Biochemist: This site on Immunity protein 22, from Bacillota, mixes acidic side chains with aromatic rings and leucines. How does a binder cover the greasy parts while accommodating the charges beside them? We begin with a helical minibinder of 63 residues.

The target sequence is: MESKGFVSLWVGHFKSAKEFQEYLLVKYNEDGDAIPSEFEKEFKIEYYDEDFKETHFYNEPSQSFENLLEGFSYDNVIIPKFLNLNNGDLIEKVNSIVLLYDFKYDGTVKETRNLKYIGSVDYK

The starting binder is: MSEEELRRKIKRLEKIITQLEFYVDNYLELLKEHGGKLSPKVREHFKRRFERIGERFEEAMSE

A model of the two together, with the target as the first chain:
Amino acid sequence: MESKGFVSLWVGHFKSAKEFQEYLLVKYNEDGDAIPSEFEKEFKIEYYDEDFKETHFYNEPSQSFENLLEGFSYDNVIIPKFLNLNNGDLIEKVNSIVLLYDFKYDGTVKETRNLKYIGSVDYK
Amino acid sequence: MSEEELRRKIKRLEKIITQLEFYVDNYLELLKEHGGKLSPKVREHFKRRFERIGERFEEAMSE
Repeated sequence: MESKGFVSLWVGHFKSAKEFQEYLLVKYNEDGDAIPSEFEKEFKIEYYDEDFKETHFYNEPSQSFENLLEGFSYDNVIIPKFLNLNNGDLIEKVNSIVLLYDFKYDGTVKETRNLKYIGSVDYK
Repeated sequence: MSEEELRRKIKRLEKIITQLEFYVDNYLELLKEHGGKLSPKVREHFKRRFERIGERFEEAMSE
């Protein structure tokens, strides 16, 4: 759900940057309509503005929100908020980050094979 | 500028560059799939993505 001032976080593991990129790929039909990515299909996200999606694949997996989230927009604000929301760092190492800015995820799917929804925080 | 500030700026630029690389690769692949013609709607989507990348770059350089 589009929601100004919120950001939603998913973390997970992919075998390669290419597999992560393919998972996130949005294609288009002849009419220019978006064909949902596998990410959007799995989490049942019907619409999201790709302009405000920030993602990254790490060759070196980590459990640390500071290490994983540094360099994303508003990182100084969101790192302490996700630490608080999660009651600390991650239990398992991850190598893949998806952030949807101005979006508050309200779906029921919280985890798939590759990604886990951590939560949403206010970044403004 | 301290070493830590430089390190953080580099991390931000790395994420911006890899996101831009992903968008460019997607755009070129779509052009190839559609015979070099993309609808105005698709071109506008990518224009806005590239504009947002530019905004992130400007923000990173102004820190």

Structural biologist: Its two helices lie across the target's strands and loops. Every structure and outcome we discuss is computed, not measured. Each trial is compared with the reference, the best design up to that point.

Biochemist: The first trial changes binder Lys15 to Pro. What does the lysine do?

Structural biologist: From the first helix, it rests against target His56, Gly71 and Phe72, and hydrogen bonds to Tyr58 and the Glu70 backbone. Predicted binding is greatly reduced. Proline still meets His56, Gly71 and Phe72, without the hydrogen bonds. It also lacks a backbone NH, so the likely problem is a strained helix.

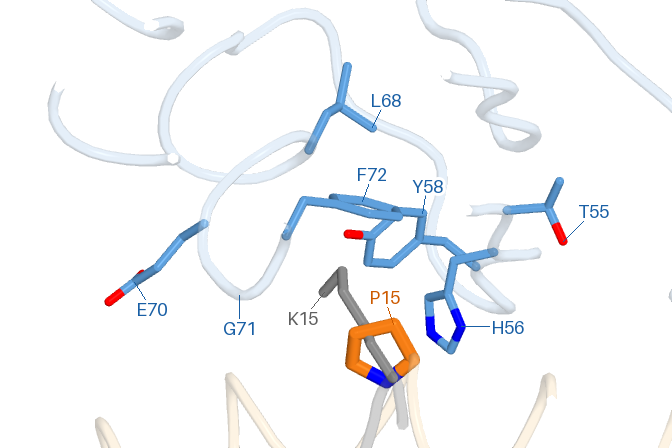
Binder Lys15 to Pro, with the old side chain gray, the new one orange, and target residues including His56, Gly71 and Phe72 blue. These views use one predicted model apiece and draw its polar contacts as dashes; the text follows the consensus of the predictions, so the two can differ.

Biochemist: What about Arg48 to Ser, on the binder's second helix?

Structural biologist: The arginine only grazes target Asp51. Predicted binding is essentially unchanged. Serine forms a hydrogen bond to Asp51, but such a bond may gain little over the bonds both groups can make with water.

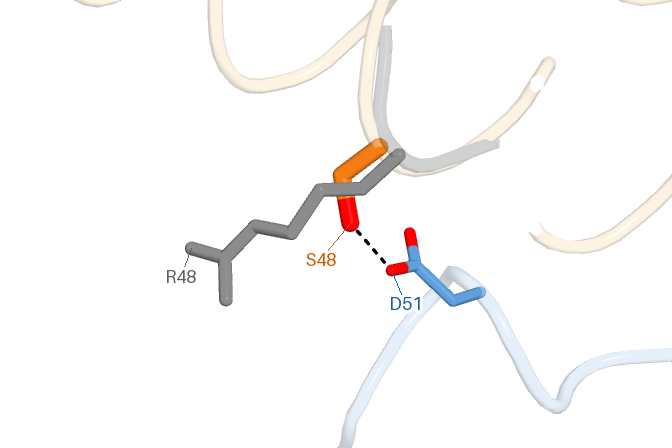
Binder Arg48 to Ser beside target Asp51.

Biochemist: And Arg56 to Asn, farther along that helix?

Structural biologist: This arginine lies against target Glu54 and forms a salt bridge with it. The variant underperforms in silico by a wide margin. Asparagine hardly reaches the glutamate, and losing both length and positive charge probably explains the drop.

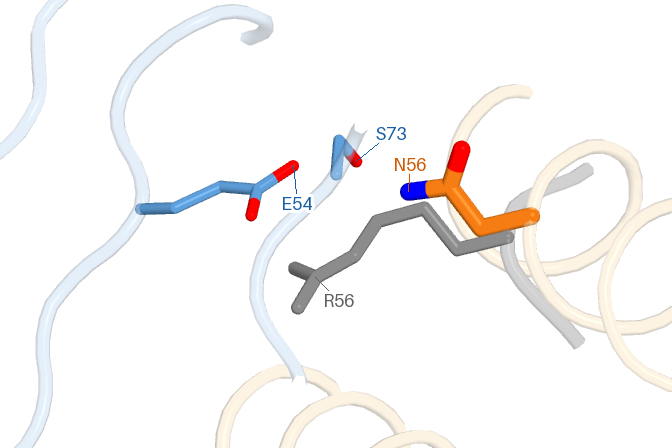
Binder Arg56 to Asn, with target Glu54 and Ser73.

Biochemist: How does binder Arg7 to Ile fare?

Structural biologist: Arg7, early in the first helix, forms a salt bridge with target Glu70. The substitution leaves predicted binding about the same, although isoleucine makes no lasting contact with the target. This bridge seems dispensable, perhaps because binder Lys11 also lies against Glu70.

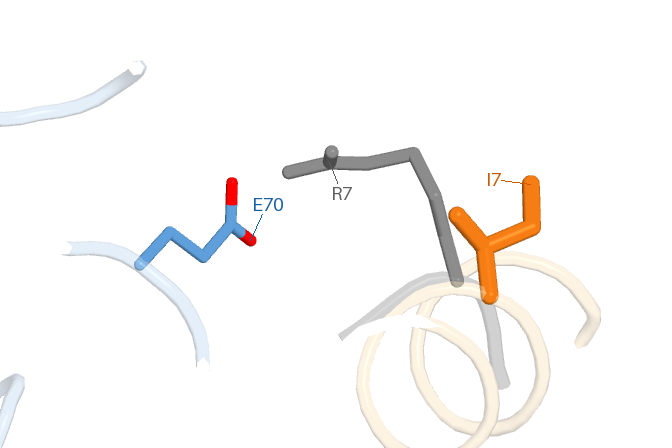
Binder Arg7 to Ile near target Glu70.

Biochemist: Suppose we change binder Arg48 to Ala.

Structural biologist: That replaces the arginine skimming target Asp51, and the design performs on a par with the reference in silico. Alanine makes similarly faint contact, suggesting that the long side chain contributes little.

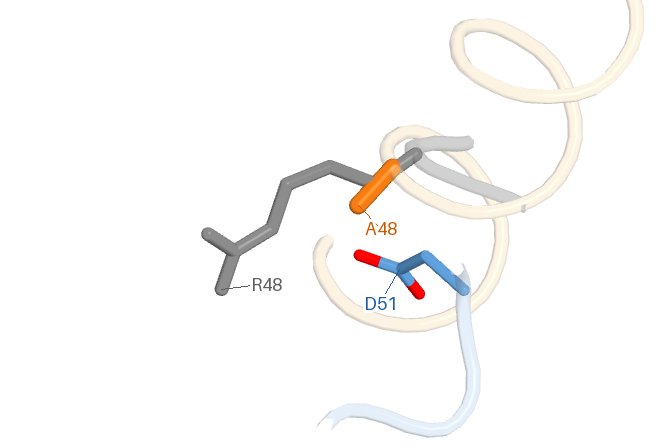
Binder Arg48 to Ala, with target Asp51.

Biochemist: What happens with binder Lys15 to Ser?

Structural biologist: The lysine covers target His56, Gly71 and Phe72 while bonding to Tyr58 and the Glu70 backbone. Serine is predicted to weaken binding severely. The binder's placement becomes too uncertain for its contacts to be described. A small polar group presumably cannot cover this patch as the lysine's hydrocarbon chain does.

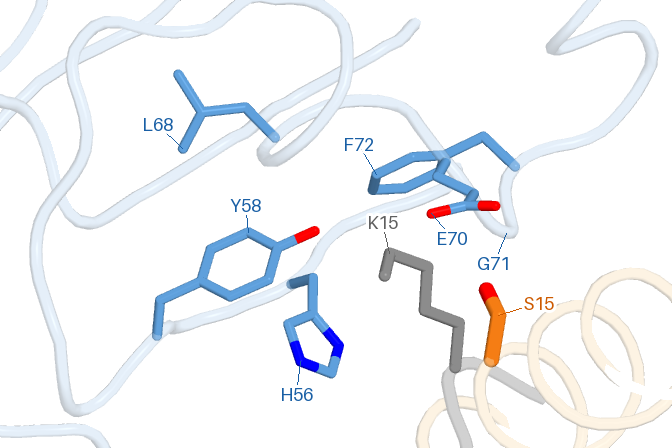
Binder Lys15 to Ser among target His56, Tyr58, Gly71 and Phe72.

Biochemist: Next is Arg48 to Asn in the binder.

Structural biologist: Again we start from a glancing contact with target Asp51. There is no appreciable change in predicted binding, and asparagine just brushes the same residue. With serine, alanine and asparagine all tolerated, the position looks peripheral.

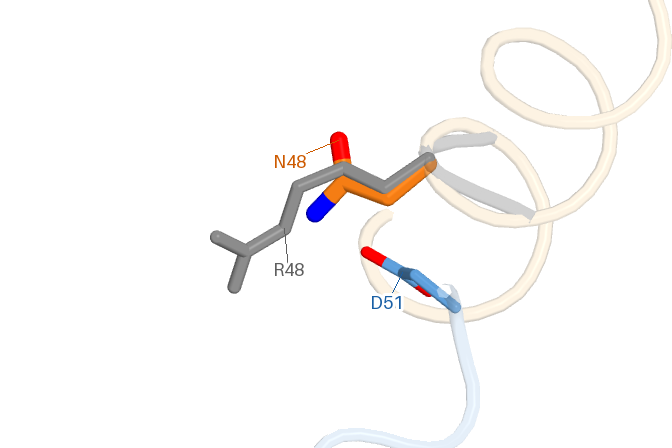
Binder Arg48 to Asn next to target Asp51.

Biochemist: Back on the first helix, what does Asn26 to Ser do?

Structural biologist: The asparagine sits against target Leu25. Predicted binding holds steady. The shorter serine keeps only a light contact with the leucine, so a close fit here apparently matters little.

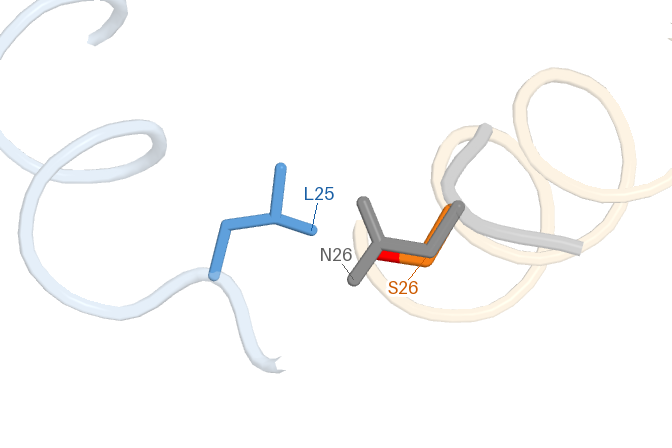
Binder Asn26 to Ser beside target Leu25.

Biochemist: And binder Arg52 to Met?

Structural biologist: Arg52, on the second helix, leans against target Asp51 and Phe52. The substitution is predicted to impair binding. Methionine keeps both contacts, while binder Arg49 gains a salt bridge to target Asp51 and binder Arg8 loses its bridge to target Asp75. The local packing does not explain the result, though a positive charge may suit this acidic neighbourhood better.

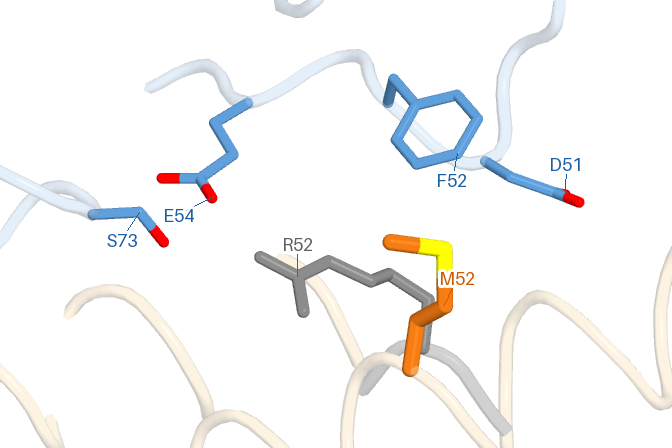
Binder Arg52 to Met, with target Asp51, Phe52, Glu54 and Ser73.

Biochemist: What about Arg56 to Met, one turn along?

Structural biologist: That is the arginine lying along target Glu54 and pairing with its charge. Predicted binding is sharply reduced. Methionine merely grazes target Glu54 and Ser73, and binder Arg52 loses its packing against target Asp51. Since a long neutral side chain fares poorly, as the short one does, the charge pair is probably what counts.

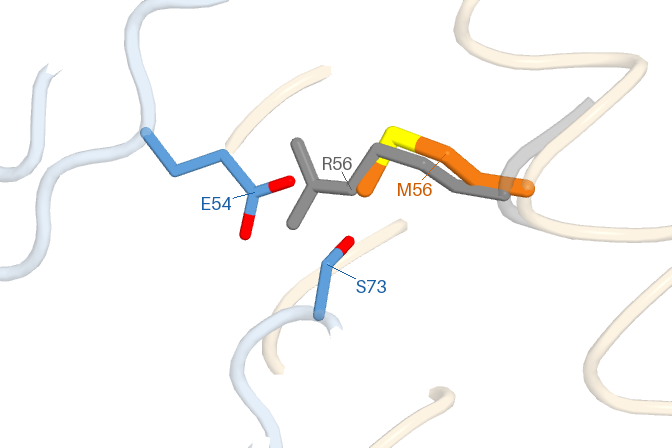
Binder Arg56 to Met near target Glu54 and Ser73.

Biochemist: How does the binder respond to Glu14 to Ile?

Structural biologist: This first-helix glutamate has only marginal contact with target His56. The variant roughly matches the reference in silico. Isoleucine is just as marginal, so its nonpolar surface probably finds little to cover.

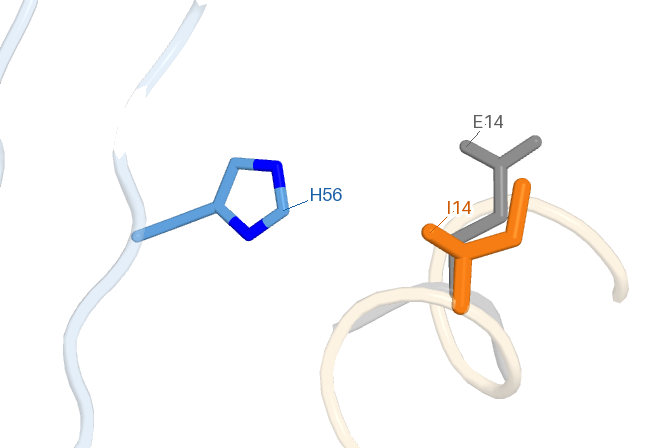
Binder Glu14 to Ile, with target His56.

Biochemist: And Val42 to Ile, on the second helix?

Structural biologist: The valine nestles against target Tyr28 and Gly32. Predicted binding is effectively unchanged. Isoleucine keeps those partners, and binder His45 now settles against Tyr28 too. There seems to be room for the extra carbon, but no reward for it.

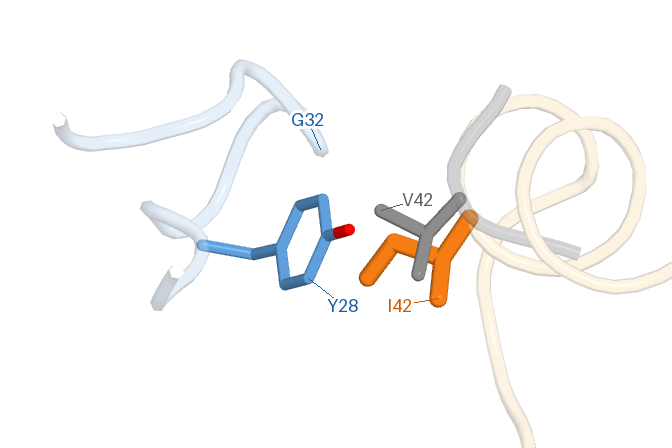
Binder Val42 to Ile against target Tyr28 and Gly32.

Biochemist: Then take that histidine itself: His45 to Leu.

Structural biologist: In the reference it lightly touches target Tyr28 and Asp51. The leucine variant underperforms in silico. Leucine does lie against Tyr28, and new contacts appear elsewhere, including salt bridges from binder Glu33 to target Lys27 and from binder Arg49 to target Asp51. However, binder Gln19 loses its hydrogen bond to the target's Thr55 backbone, Arg49 its packing against Asp51, and binder Arg52 its contact with target Phe52. The binder may sit less well overall, but these mixed changes give no clear cause.

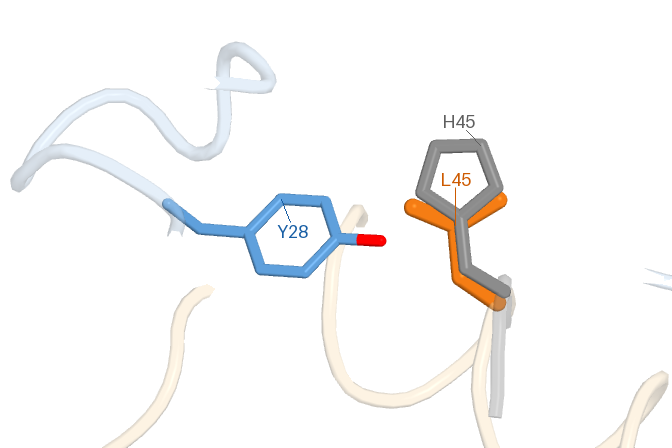
Binder His45 to Leu beside target Tyr28.

Biochemist: What comes of binder Arg8 to Tyr?

Structural biologist: From the first helix, Arg8 makes a salt bridge with target Asp75 and a hydrogen bond to Asn76. Predicted binding stays about level. Tyrosine lies against target Glu70 and Asp75 and hydrogen bonds to the latter, which may make up for what is lost.

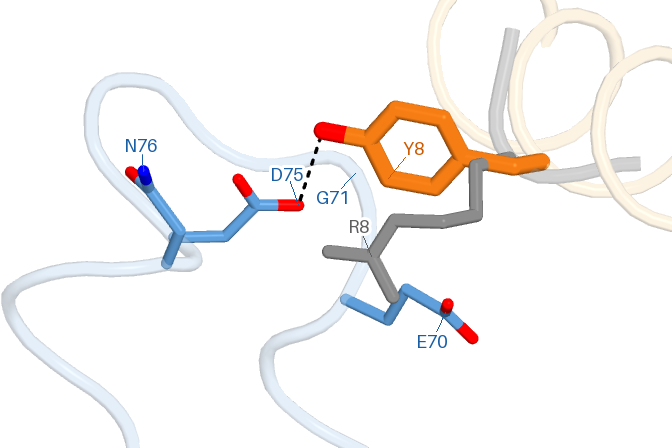
Binder Arg8 to Tyr, with target Glu70, Gly71, Asp75 and Asn76.

Biochemist: And Arg49 to Ile, on the binder's second helix?

Structural biologist: Arg49 hydrogen bonds to target Tyr28 and rests along Glu50 and Asp51. This design outperforms the reference in silico and takes its place. Isoleucine keeps the packing against Glu50 and Asp51, while binder His45 takes over hydrogen bonding to Tyr28. Binder Tyr23 trades its bond to the Glu50 backbone for one to the side chain, and also lies against that residue. A compact side chain plausibly lets these neighbours fit better, even with acids close by.

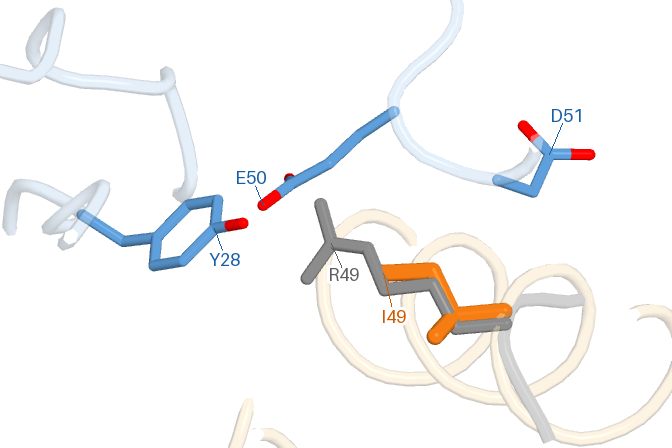
Binder Arg49 to Ile, with target Tyr28, Glu50 and Asp51.

Biochemist: With Ile49 carried forward, what does binder His45 to Tyr do?

Structural biologist: In the new reference, the histidine touches both target Tyr28 and Glu50 and hydrogen bonds to each. Tyrosine is predicted to weaken binding. It keeps the packing and the bond to Tyr28, but not the bond to Glu50. Taken with the leucine result, this suggests that histidine's small polar ring suits the spot especially well.

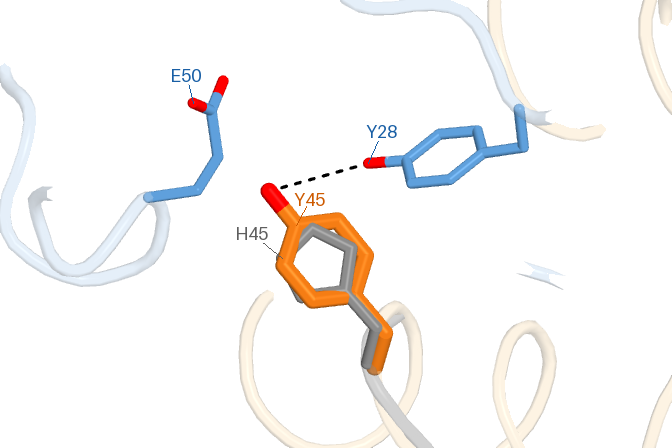
Binder His45 to Tyr near target Tyr28 and Glu50.

Biochemist: And binder Lys15 to Ile, also alongside Ile49?

Structural biologist: The lysine still lies over target His56, Gly71 and Phe72, with hydrogen bonds to Tyr58 and the Glu70 backbone. Predicted binding is improved, and this becomes the reference. Isoleucine covers the same patch without those bonds. Binder Lys11 now reaches target Tyr58 and bonds to the Asn67 backbone, binder Thr18 meets target His56, and binder Gln19 releases the target's Thr55 backbone. The position seems to need nonpolar bulk in an intact helix, which isoleucine offers where serine is too small and proline disruptive.

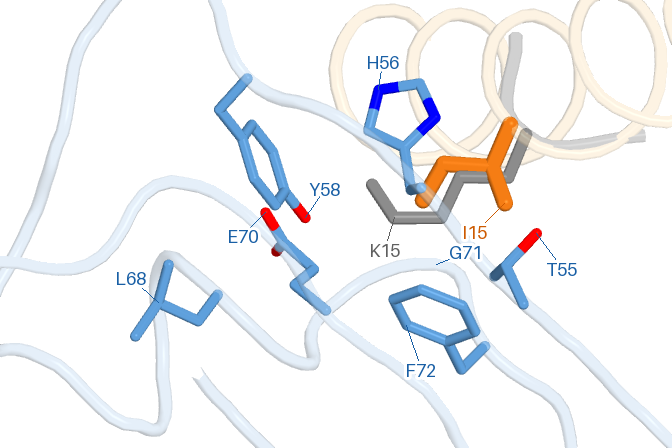
Binder Lys15 to Ile among target His56, Tyr58, Glu70, Gly71 and Phe72.

Biochemist: Which design is best overall?

Structural biologist: The one combining Arg49 to Ile with Lys15 to Ile. It far outperforms the starting binder in silico, and its interface is predicted with confidence.

Its sequence is: MSEEELRRKIKRLEIIITQLEFYVDNYLELLKEHGGKLSPKVREHFKRIFERIGERFEEAMSE

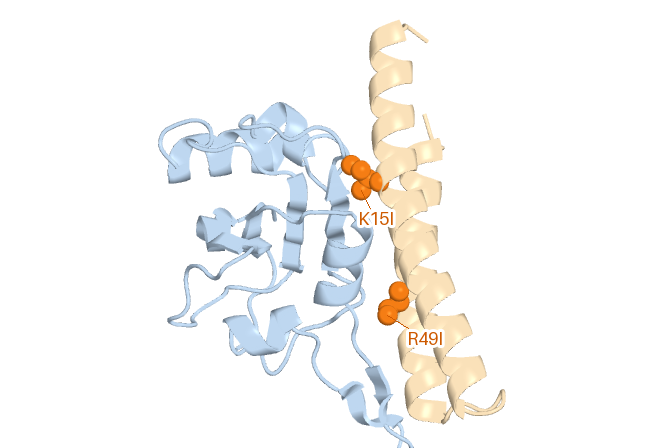
The final complex, with the target pale blue, the binder pale orange, and the substituted side chains Ile15 and Ile49 as orange spheres.

Biochemist: So what does this target want from a binder?

Structural biologist: The predictions favor compact nonpolar packing alongside well-placed polar groups. Binder position 15 does best with isoleucine over target His56, Gly71 and Phe72, and position 49 with isoleucine against target Glu50 and Asp51. Position 45 prefers histidine, bonding to target Tyr28 and Glu50. Position 56 wants arginine paired with target Glu54, and position 52 prefers arginine beside target Asp51 and Phe52.

Binder Phe22 also covers target Gln21 and Leu24, while binder Leu30, Val42 and Phe46 gather around target Tyr28. Of these, only Val42 is varied, and it accepts isoleucine. Binder positions 7, 8, 14, 26 and 48 tolerate the substitutions tried, so a salt bridge or hydrogen bond in a model need not be an important one.

Biochemist: And what should a designer avoid?

Structural biologist: The predictions argue against proline or serine at binder position 15, leucine or tyrosine at 45, and neutral replacements for the arginines at 52 and especially 56. Even on this acidic surface, they favor positive charge at particular positions and nonpolar side chains at others.